Target, the addiction module toxin RelE: MELESTPVFDKDVKRLDRSERKLLQELLEKIQQQPEAGKPMEHHANVFSKRTEHRRVVYQVKQQEGKILLLLYKNRDEAYEELRKMKL

Starting antibody Fv: VH: QVQLVQSGGEVKKPGASVKVSCKASGYGFSLLIISWVRQAPGQGLEWMGWIDTLEGDTKYAQKVQGRVSMTIDTHTSTANMELRSLRSDDTAVYYCAKTFGFVGSSLLLSALPVWGQGTTVTVSS VL: DVVMTQSPLSLPVTLGQPASISCRSSQSLLSSKGKTGLSWFQQRPGQSPRRLIYKASNRSSGVPDRFSGSGSGTDFTLKISRVEAEDVGVYYCMQSLQTPWTFGGGTKVEIK

Structure prediction before any mutation:
């Protein structure tokens, strides 16, 4: 399945330093390998999260399109807040 | 859907330069590797190099090193490839292609999932 | 540079029959994480290349299941279980383990 970013995800990752980008890289590799191994997000079918110590990638699995849409890279409270605003 | 739309074909004389643009549409433009691949008439595919859209780091194939420049414009979600000092054997269709990932990441083993439509560059005297 | 060698160069096939294309690399395409950097592309006449297979055996979304990839290390095979008229074109293998990324010379599939 193919990973795709969103404008919000792009903004969330823009200012990561090198060590933070390496953590994100490892997380994205795991997500691509097993997308449904992430934590299911409440109230949003086919939306999952997978975390580092401080942040999580929130992503949507779009099976019919063969893609994984990267929605957010934020801490828990911010991720819930932003996800609530999205029309998924 | 992310699509890659390239600039129109060009006819150039030997010694000139050409700049081919590749505009990404759809979702985000970060965390991409934009590769350029060319195909001479009746020939196979030749990877020319890439640029990452996060930091603008480039890698060029040795055959075009010194004559090629790849750049990005994040405001317009556009990658550009300029080839200078054109020769007749630079006549080819030039493709851009994208890969989600980082330089050095195993994500790049997905290779080239999305391709532009191609831009024909003809170099003739 | 990793040299990619395809065979055959030309493959005339009968509709409904299987087809098989070989690709060999000059060095192993297995990464340190156990993934294989080998992909297959189809280029129909007059079109851009289209990825069929990545990581040796993973079919791209929208690619019919009559296409399959196999192999490991340095020897790889693309199979079409039942060739259809729309499968006419040139097929390329490519390695993406290390730069420069390199393609095989291509295999032209045509209906005889």
């Amino acid at each position: 399945m193919e990973l795709e970013s969103t404008p919000v995800f792009d903004k969330d990752v823009k200012r990561l330093d090198r060590s933070e980008r390496k953590l994100l890289q490892e997380l994205l590799e795991k997500i691509q390998q097993q997308p449904e191994a992430g934590k299911p997000m409440e109230h949003h079918a086919n939306v999952f999260s997978k975390r580092t110590e401080h942040r999580r990638v929130v992503y949507q699995v779009k099976q019919q399109e063969g893609k994984i849409l990267l929605l957010l890279y934020k801490n828990r409270d911010e991720a819930y807040e932003e996800l609530r605003k999205m029309k998924l | 859907q992310v699509q890659l739309v390239q600039s129109g074909g060009e006819v150039k004389k030997p010694g000139a330069s050409v700049k081919v643009s590749c505009k990404a549409s759809g979702y985000g433009f970060s965390l991409l590797i934009i590769s350029w691949v060319r195909q001479a008439p009746g020939q196979g595919l030749e990877w020319m190099g890439w640029i990452d859209t996060l930091e603008g780091d480039t890698k060029y194939a040795q055959k075009v090193q010194g004559r090629v420049s790849m750049t990005i414009d994040t405001h317009t979600s556009t990658a550009n490839m300029e080839l200078r000092s054109l020769r007749s054997d630079d006549t080819a269709v030039y493709y851009c292609a994208k890969t989600f990932g980082f330089v050095g990441s195993s994500l790049l083993l997905s290779a080239l999932p999305v391709w532009g439509q191609g831009t024909t560059v003809t170099v003739s005297s | 540079d990793v040299v990619m060698t395809q065979s055959p160069l030309s493959l005339p096939v009968t509709l409904g029959q299987p087809a098989s294309i070989s690709c060999r690399s000059s060095q192993s395409l297995l990464s340190s994480k156990g993934k294989t950097g080998l992909s297959w592309f189809q280029q129909r006449p007059g079109q851009s290349p289209r990825r069929l297979i990545y990581k040796a055996s993973n079919r791209s979304s929208g690619v019919p299941d009559r296409f399959s990839g196999s192999g490991s290390g340095t020897d790889f095979t693309l199979k079409i279980s039942r060739v259809e008229a729309e499968d006419v074109g040139v097929y390329y293998c490519m390695q993406s383990l290390q730069t420069p990324w390199t393609f095989g010379g291509g295999t032209k599939v045509e209906i005889k």

The site spans RelE's N-terminal strand (E2 to S5), the helical stretch from F9 to K14, a helical face from R18 to Q33, and the region from Q64 to L70. Heavy CDR-H1 runs past S5 and D10, and CDR-H2 meets R21. CDR-H3 covers a hydrophobic patch formed by L3, L28 and L70, while the light chain makes polar contacts with M1, E2, E29 and Q33.

Antibody residues are labelled heavy or light and numbered sequentially along each chain; unlabelled residues belong to RelE. All structures and binding effects here are computed, and none has been measured.

## Mutant 1: light K35L

When light K35L is introduced into the starting design, predicted binding improves. In CDR-L1, the lysine hydrogen-bonds to Q33, whereas the leucine only grazes it. Nearby, light K55 gains a hydrogen bond to Q32, which may more than repay the loss, though the link to the swap is uncertain. This mutant becomes the best design so far.

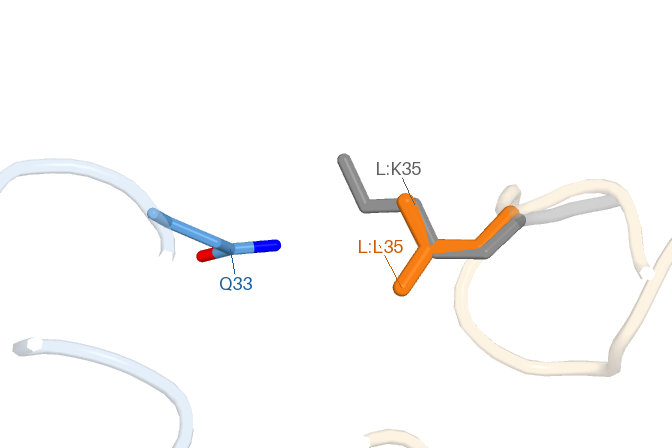
Light K35L beside Q33, with the old side chain in gray, the new one in orange and target residues in blue. Each close-up shows one of several predicted models, with close polar atoms joined by dashes; only those that persist from model to model count as bonds in the text.

## Mutant 2: heavy S30K and E55W

Heavy S30K and E55W together strongly disfavor binding in the model. In CDR-H1, the lysine loses the serine's hydrogen bonds to D10 and sits near the like charge of K14. In CDR-H2, the tryptophan rests against R21 but cannot replace the glutamate's salt bridge. Heavy F29, L54 and S110 also lose contacts. Either swap could be responsible, and neither is kept.

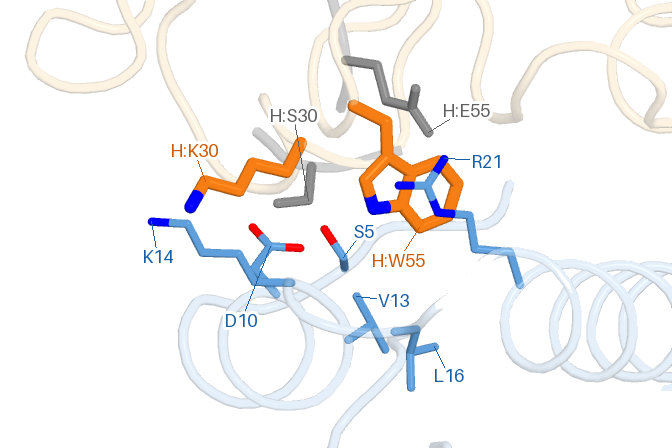
Heavy S30K and E55W, with D10, K14 and R21 among the target residues drawn.

## Mutant 3: heavy F100Y

With heavy F100Y, predicted affinity decreases. This CDR-H3 phenylalanine lies against L3, E4, L28 and L70. Tyrosine keeps L3 and L70 and reaches S5, but gives up E4 and L28. The added hydroxyl probably fits poorly in this largely nonpolar patch, so the phenylalanine stays.

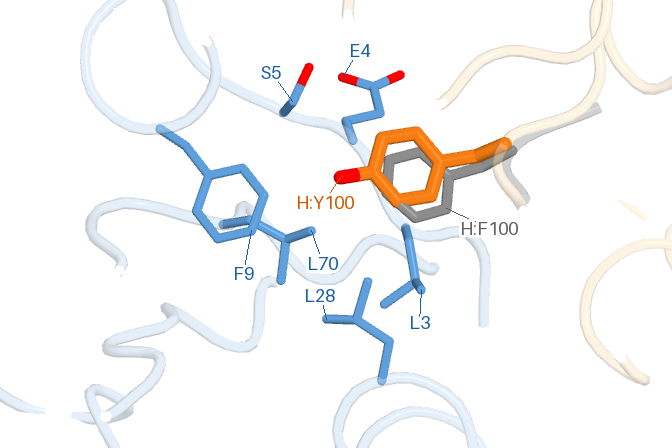
Heavy F100Y among L3, E4, S5, F9, L28 and L70.

## Mutant 4: light K33Y

When light K33Y enters the best design so far, modelled binding declines. The CDR-L1 lysine forms a salt bridge with E29, while the tyrosine finds no lasting partner. A positive charge seems to suit this spot better than a neutral ring, and the lysine is retained.

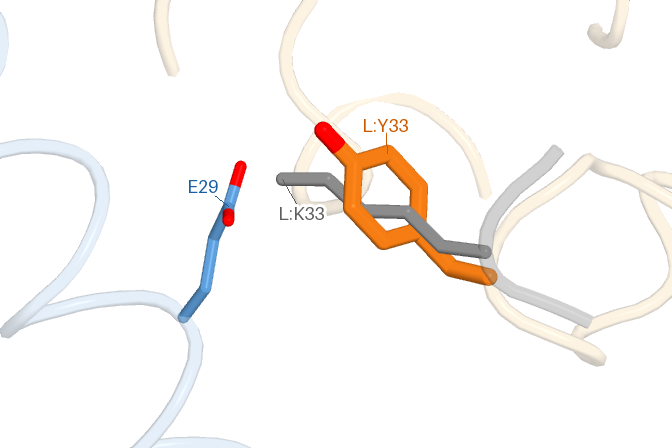
Light K33Y next to E29.

## Mutant 5: heavy L31D and S106T

The pairing of heavy L31D and S106T is predicted to disfavor binding sharply. Heavy L31 leans on F9, a nonpolar contact that aspartate does not keep. In CDR-H3, the threonine preserves the backbone hydrogen bond to E29 and adds further contact there. Bonds from heavy F29 to D10 and heavy S110 to Q32 disappear. A charge beside F9 is the likelier culprit, but the swaps are not separated, and both are dropped.

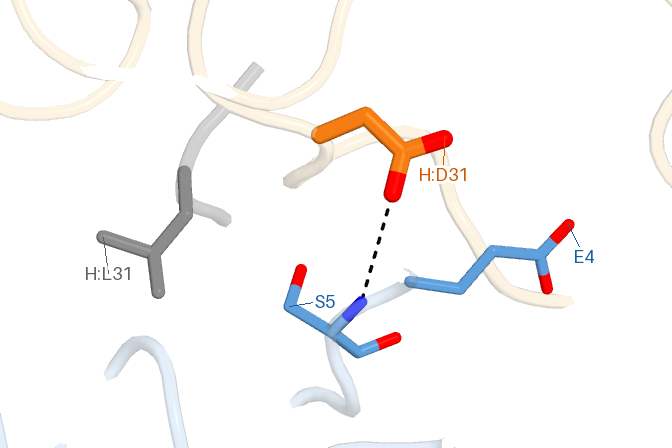
Heavy L31D near E4 and S5, with the old binder laid onto the new pose.

## Mutant 6: heavy F100P and A111P

Given heavy F100P and A111P, affinity is expected to fall steeply. The model cannot place this mutant reliably, so its contacts cannot be read. Proline removes the ring that covered L3, L28 and L70, and heavy A111 had no regular contact to lose. The prolines might also distort CDR-H3. Neither is carried forward.

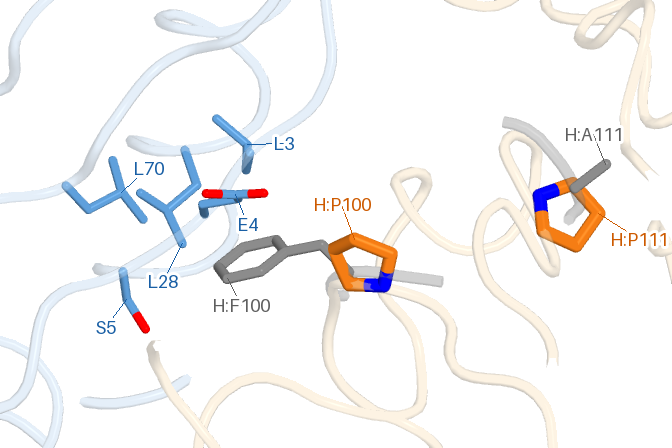
Heavy F100P and A111P, shown with L3, E4, S5, L28 and L70.

## Mutant 7: heavy G28Y

When heavy G28Y is introduced, predicted binding weakens. The glycine makes a backbone-to-backbone hydrogen bond with S5. Tyrosine instead touches P7 and D10 and bonds to D10 through its backbone, while heavy F29 and S30 lose contacts with that aspartate. A side chain here appears to shift CDR-H1 out of register, so the glycine stays.

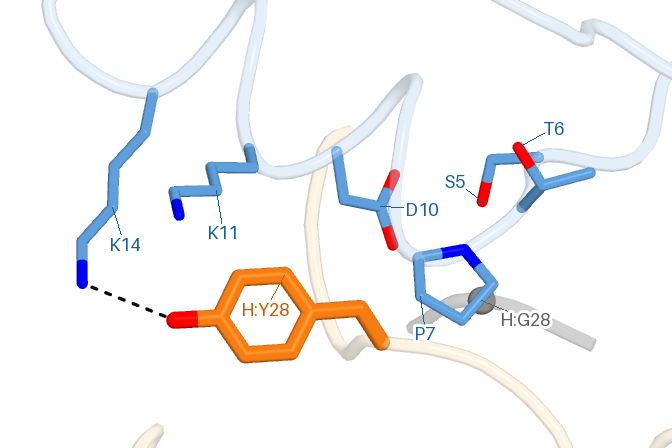
Heavy G28Y with S5, P7, D10 and neighboring target residues.

## Mutant 8: heavy S30K

Heavy S30K alone has a roughly neutral influence on predicted binding. The lysine gives up the serine's side-chain hydrogen bond but keeps the backbone bond and close contact with D10. The hydroxyl therefore looks dispensable, and the large loss in mutant 2 points to heavy E55W or to the combination. The best design so far is unchanged.

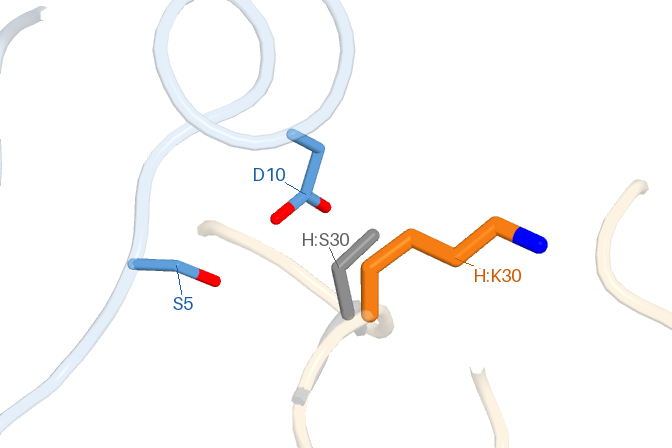
Heavy S30K beside S5 and D10.

## Mutant 9: heavy F100L and light S61N

With heavy F100L and light S61N, computed affinity drops. Of the phenylalanine's partners, the leucine retains only L3, and heavy F102 loses L28 as well. In CDR-L2, the asparagine turns a glancing contact into a hydrogen bond with the E65 backbone. That gain seems unable to offset thinner coverage of the hydrophobic patch, and both swaps are left behind.

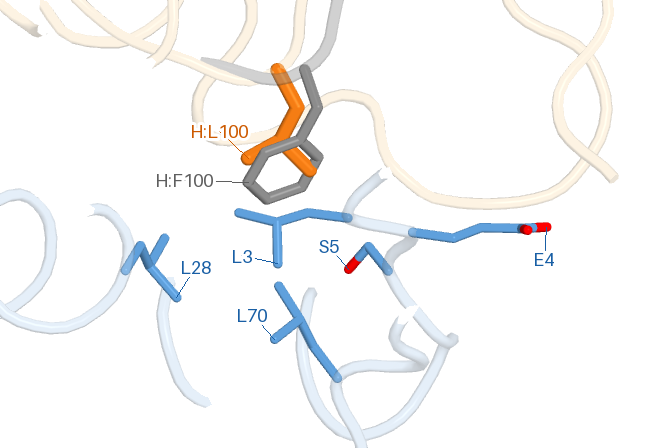
Heavy F100L facing L3, E4, S5, L28 and L70.

## Mutant 10: heavy G28S, F29V and F102N

When heavy G28S, F29V and F102N are combined, modelled binding declines greatly. Even the small serine trades the S5 backbone bond for D10, and the valine loses the bond that heavy F29 made there. In CDR-H3, heavy F102 spans L24, Q25 and L28, whereas asparagine only brushes Q25. The salt bridge from heavy E55 to R21 also goes. The blame cannot be divided, and no swap is kept.

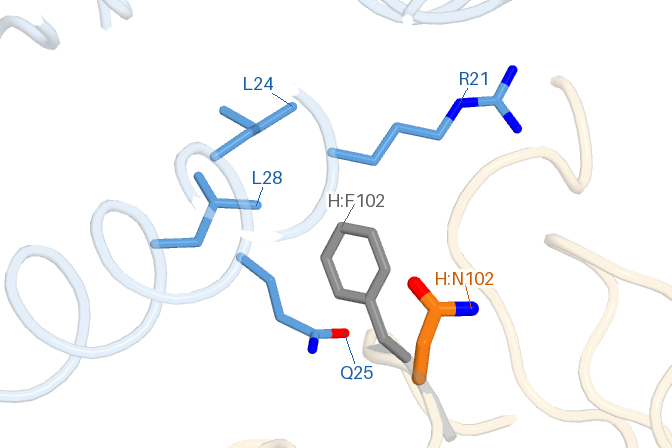
Heavy F102N near R21, L24, Q25 and L28.

## Mutant 11: heavy G28Q and F102E

Heavy G28Q with F102E weighs heavily against predicted binding. Glutamine repeats the shift from S5 to D10, and heavy F29 again loses its bond, although heavy Y27 now touches S5. The glutamate keeps Q25 but leaves L24 and L28, as might be expected of a charged group beside leucines. Both swaps may contribute, and both are discarded.

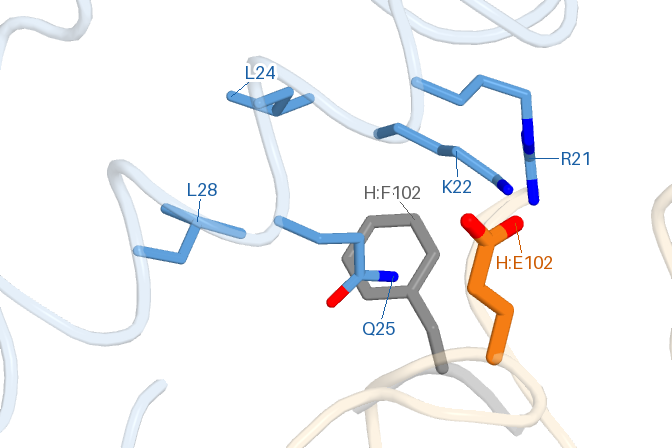
Heavy F102E with R21, K22, L24, Q25 and L28.

## Mutant 12: heavy G28Y and F100P, light L35N

With heavy G28Y, heavy F100P and light L35N, affinity will probably decrease a great deal. The tyrosine again abandons S5 for D10. The proline holds none of the phenylalanine's contacts, and heavy F102 comes away from L24 and L28. The light-chain asparagine loses only a faint touch on Q33, so the heavy swaps are the more plausible cause. None is retained.

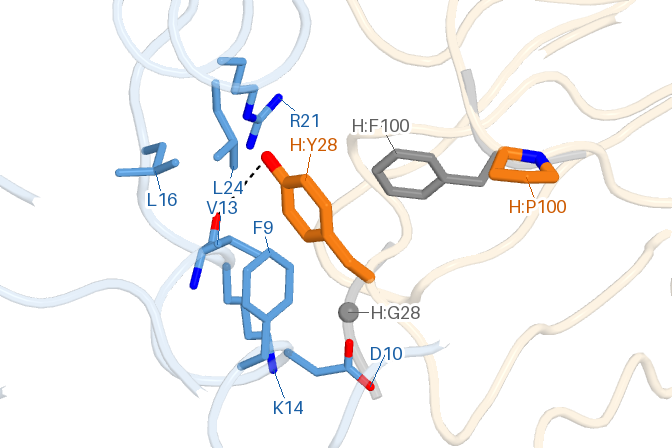
Heavy G28Y and F100P with F9, D10, V13, R21 and L24, the old binder laid onto the new pose.

## Mutant 13: heavy F29L, F102R and S110R

When heavy F29L, F102R and S110R go in together, predicted binding falls sharply. The leucine loses the backbone bond to D10. Heavy R102 engages Q25 but neither L24 nor L28, and heavy L107 also lets go of L28. Heavy R110, in CDR-H3, keeps a bond to Q32 and adds a salt bridge with E2 and a bond to the M1 backbone. These polar gains apparently cannot cover the losses, and the mutant is set aside.

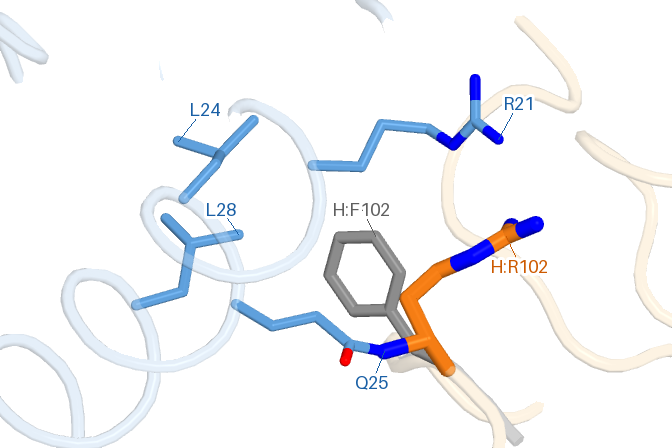
Heavy F102R beside R21, L24, Q25 and L28.

## Mutant 14: heavy F29Y and S30G

Heavy F29Y and S30G in CDR-H1 disfavor modelled binding. Both original residues bond to D10 through their backbones, and neither replacement stays in contact with RelE, though heavy F100 picks up S5. Glycine may loosen the loop, or tyrosine may reposition it. Neither swap is kept.

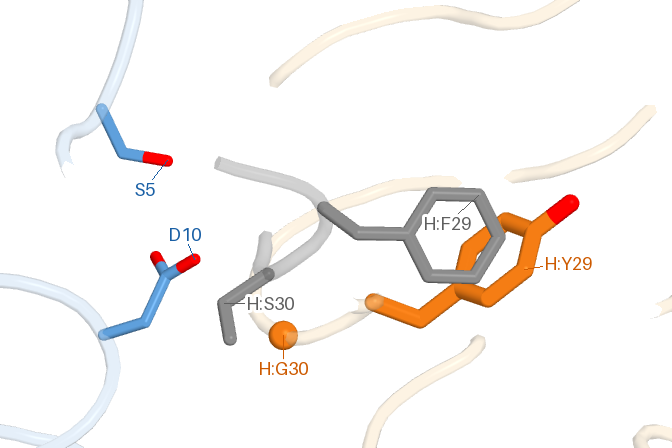
Heavy F29Y and S30G near S5 and D10.

## Mutant 15: heavy S30A and V103P

With heavy S30A and V103P, affinity is predicted to increase. Alanine lacks the serine's hydroxyl but stays against D10, and its backbone bonds to both D10 and S5. Heavy position 103 makes no sustained contact as valine or proline, though proline may stiffen CDR-H3. Neither swap can be credited alone, and both join the best design so far.

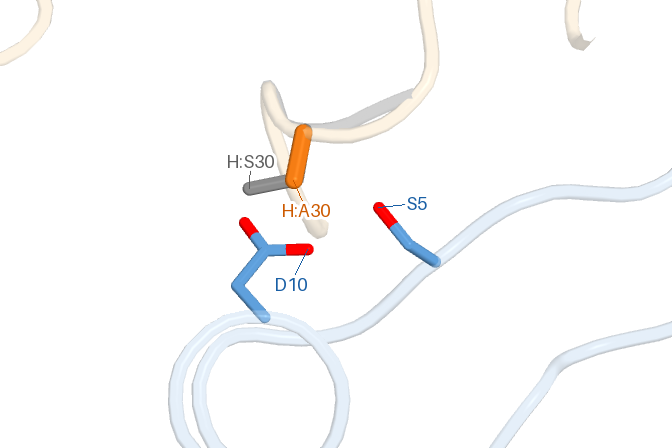
Heavy S30A beside S5 and D10.

## Mutant 16: heavy L32N, D52S and T53A

When heavy L32N, D52S and T53A are added, computed binding improves. None of these CDR-H1 and CDR-H2 positions holds a contact with RelE before or after, and the only gain is heavy Y27 settling against K67. The contacts explain little here, and an indirect effect on loop shape is possible. All three swaps are carried forward.

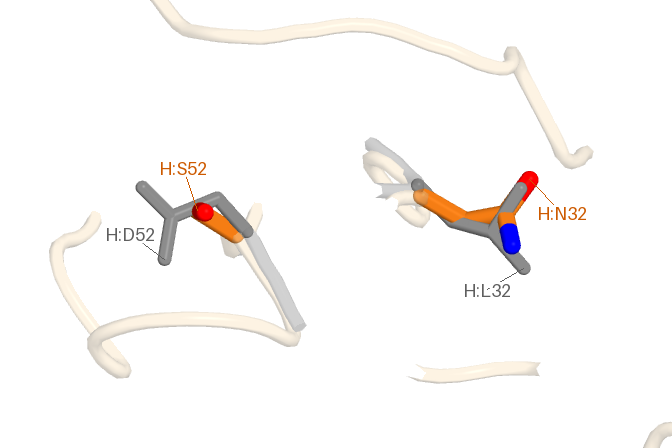
Heavy L32N and D52S, with no target residue close enough to be drawn.

## Mutant 17: heavy L107R and light K55Q

Heavy L107R with light K55Q strongly disfavors predicted binding. The CDR-H3 leucine nestles among L3, L28, E29 and Q32; arginine keeps L3 and bonds to Q32 but loses L28 and E29. In CDR-L2, glutamine loses the lysine's bond to Q32. Heavy F100 and F102 both leave L28, and heavy S105 loses its bond to E29, despite small gains at E65 and S5. Disruption of the hydrophobic cluster is a likely cause, though not isolated. Both swaps are dropped.

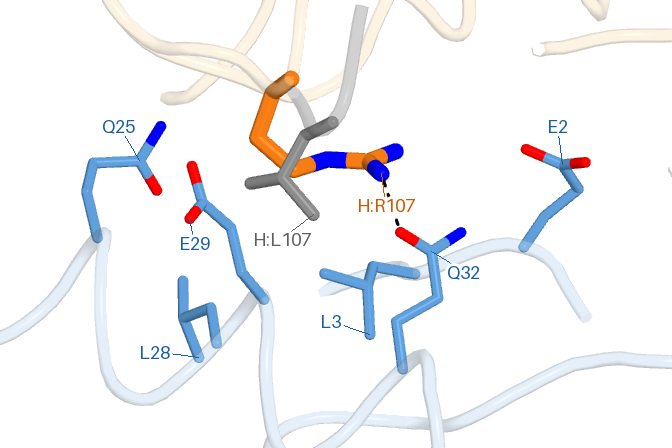
Heavy L107R among E2, L3, Q25, L28, E29 and Q32.

## The resulting design

The best design overall is mutant 16, which carries light K35L and heavy S30A, L32N, D52S, T53A and V103P. It is predicted to bind far better than the start, with a confidently modelled interface.

Final sequence: VH: QVQLVQSGGEVKKPGASVKVSCKASGYGFALNIISWVRQAPGQGLEWMGWISALEGDTKYAQKVQGRVSMTIDTHTSTANMELRSLRSDDTAVYYCAKTFGFPGSSLLLSALPVWGQGTTVTVSS VL: DVVMTQSPLSLPVTLGQPASISCRSSQSLLSSKGLTGLSWFQQRPGQSPRRLIYKASNRSSGVPDRFSGSGSGTDFTLKISRVEAEDVGVYYCMQSLQTPWTFGGGTKVEIK

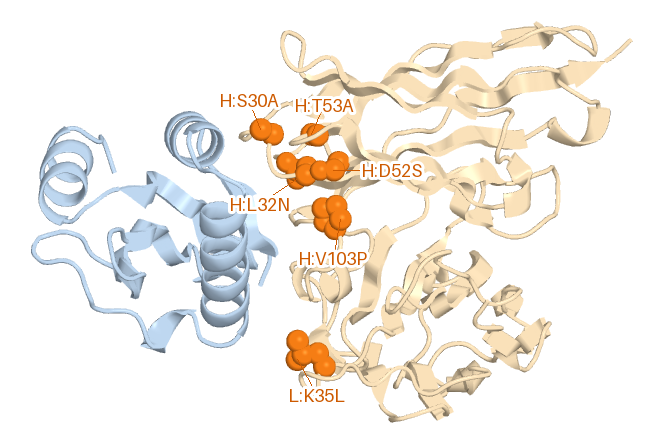
The whole final complex, with the target in pale blue, the binder in pale orange and side chains that differ from the start as orange spheres.

## What this target wants

The predictions favor hydrophobic coverage of L3, L28 and L70, supplied by phenylalanine at heavy 100 together with phenylalanine at heavy 102 and leucine at heavy 107. Even tyrosine is disfavored at heavy 100. Polar or charged replacements at heavy 102 and 107 appear only in poorly faring combinations, each losing L28.

In CDR-H1, they favor backbone bonds to S5 and D10. Every replacement for heavy G28 loses the S5 bond, and every replacement for heavy F29 loses its bond to D10. Heavy 30 accepts serine, lysine or alanine, while a leucine at heavy 31 suits F9 and V13.

Around this core, the models favor complementary charges: light K33 for E29 and, less directly shown, heavy E55 for R18 and R21. Heavy K98 with E4 and light R51 with E2 are present but untested. Heavy S105, S106 and S110 and light K55 supply hydrogen bonds to E29 and Q32.

The changes to avoid are those that buy new polar contacts at the cost of the hydrophobic cluster or the CDR-H1 backbone bonds. The predicted gains come from swaps at the rim of the interface or just behind it, which leave both intact.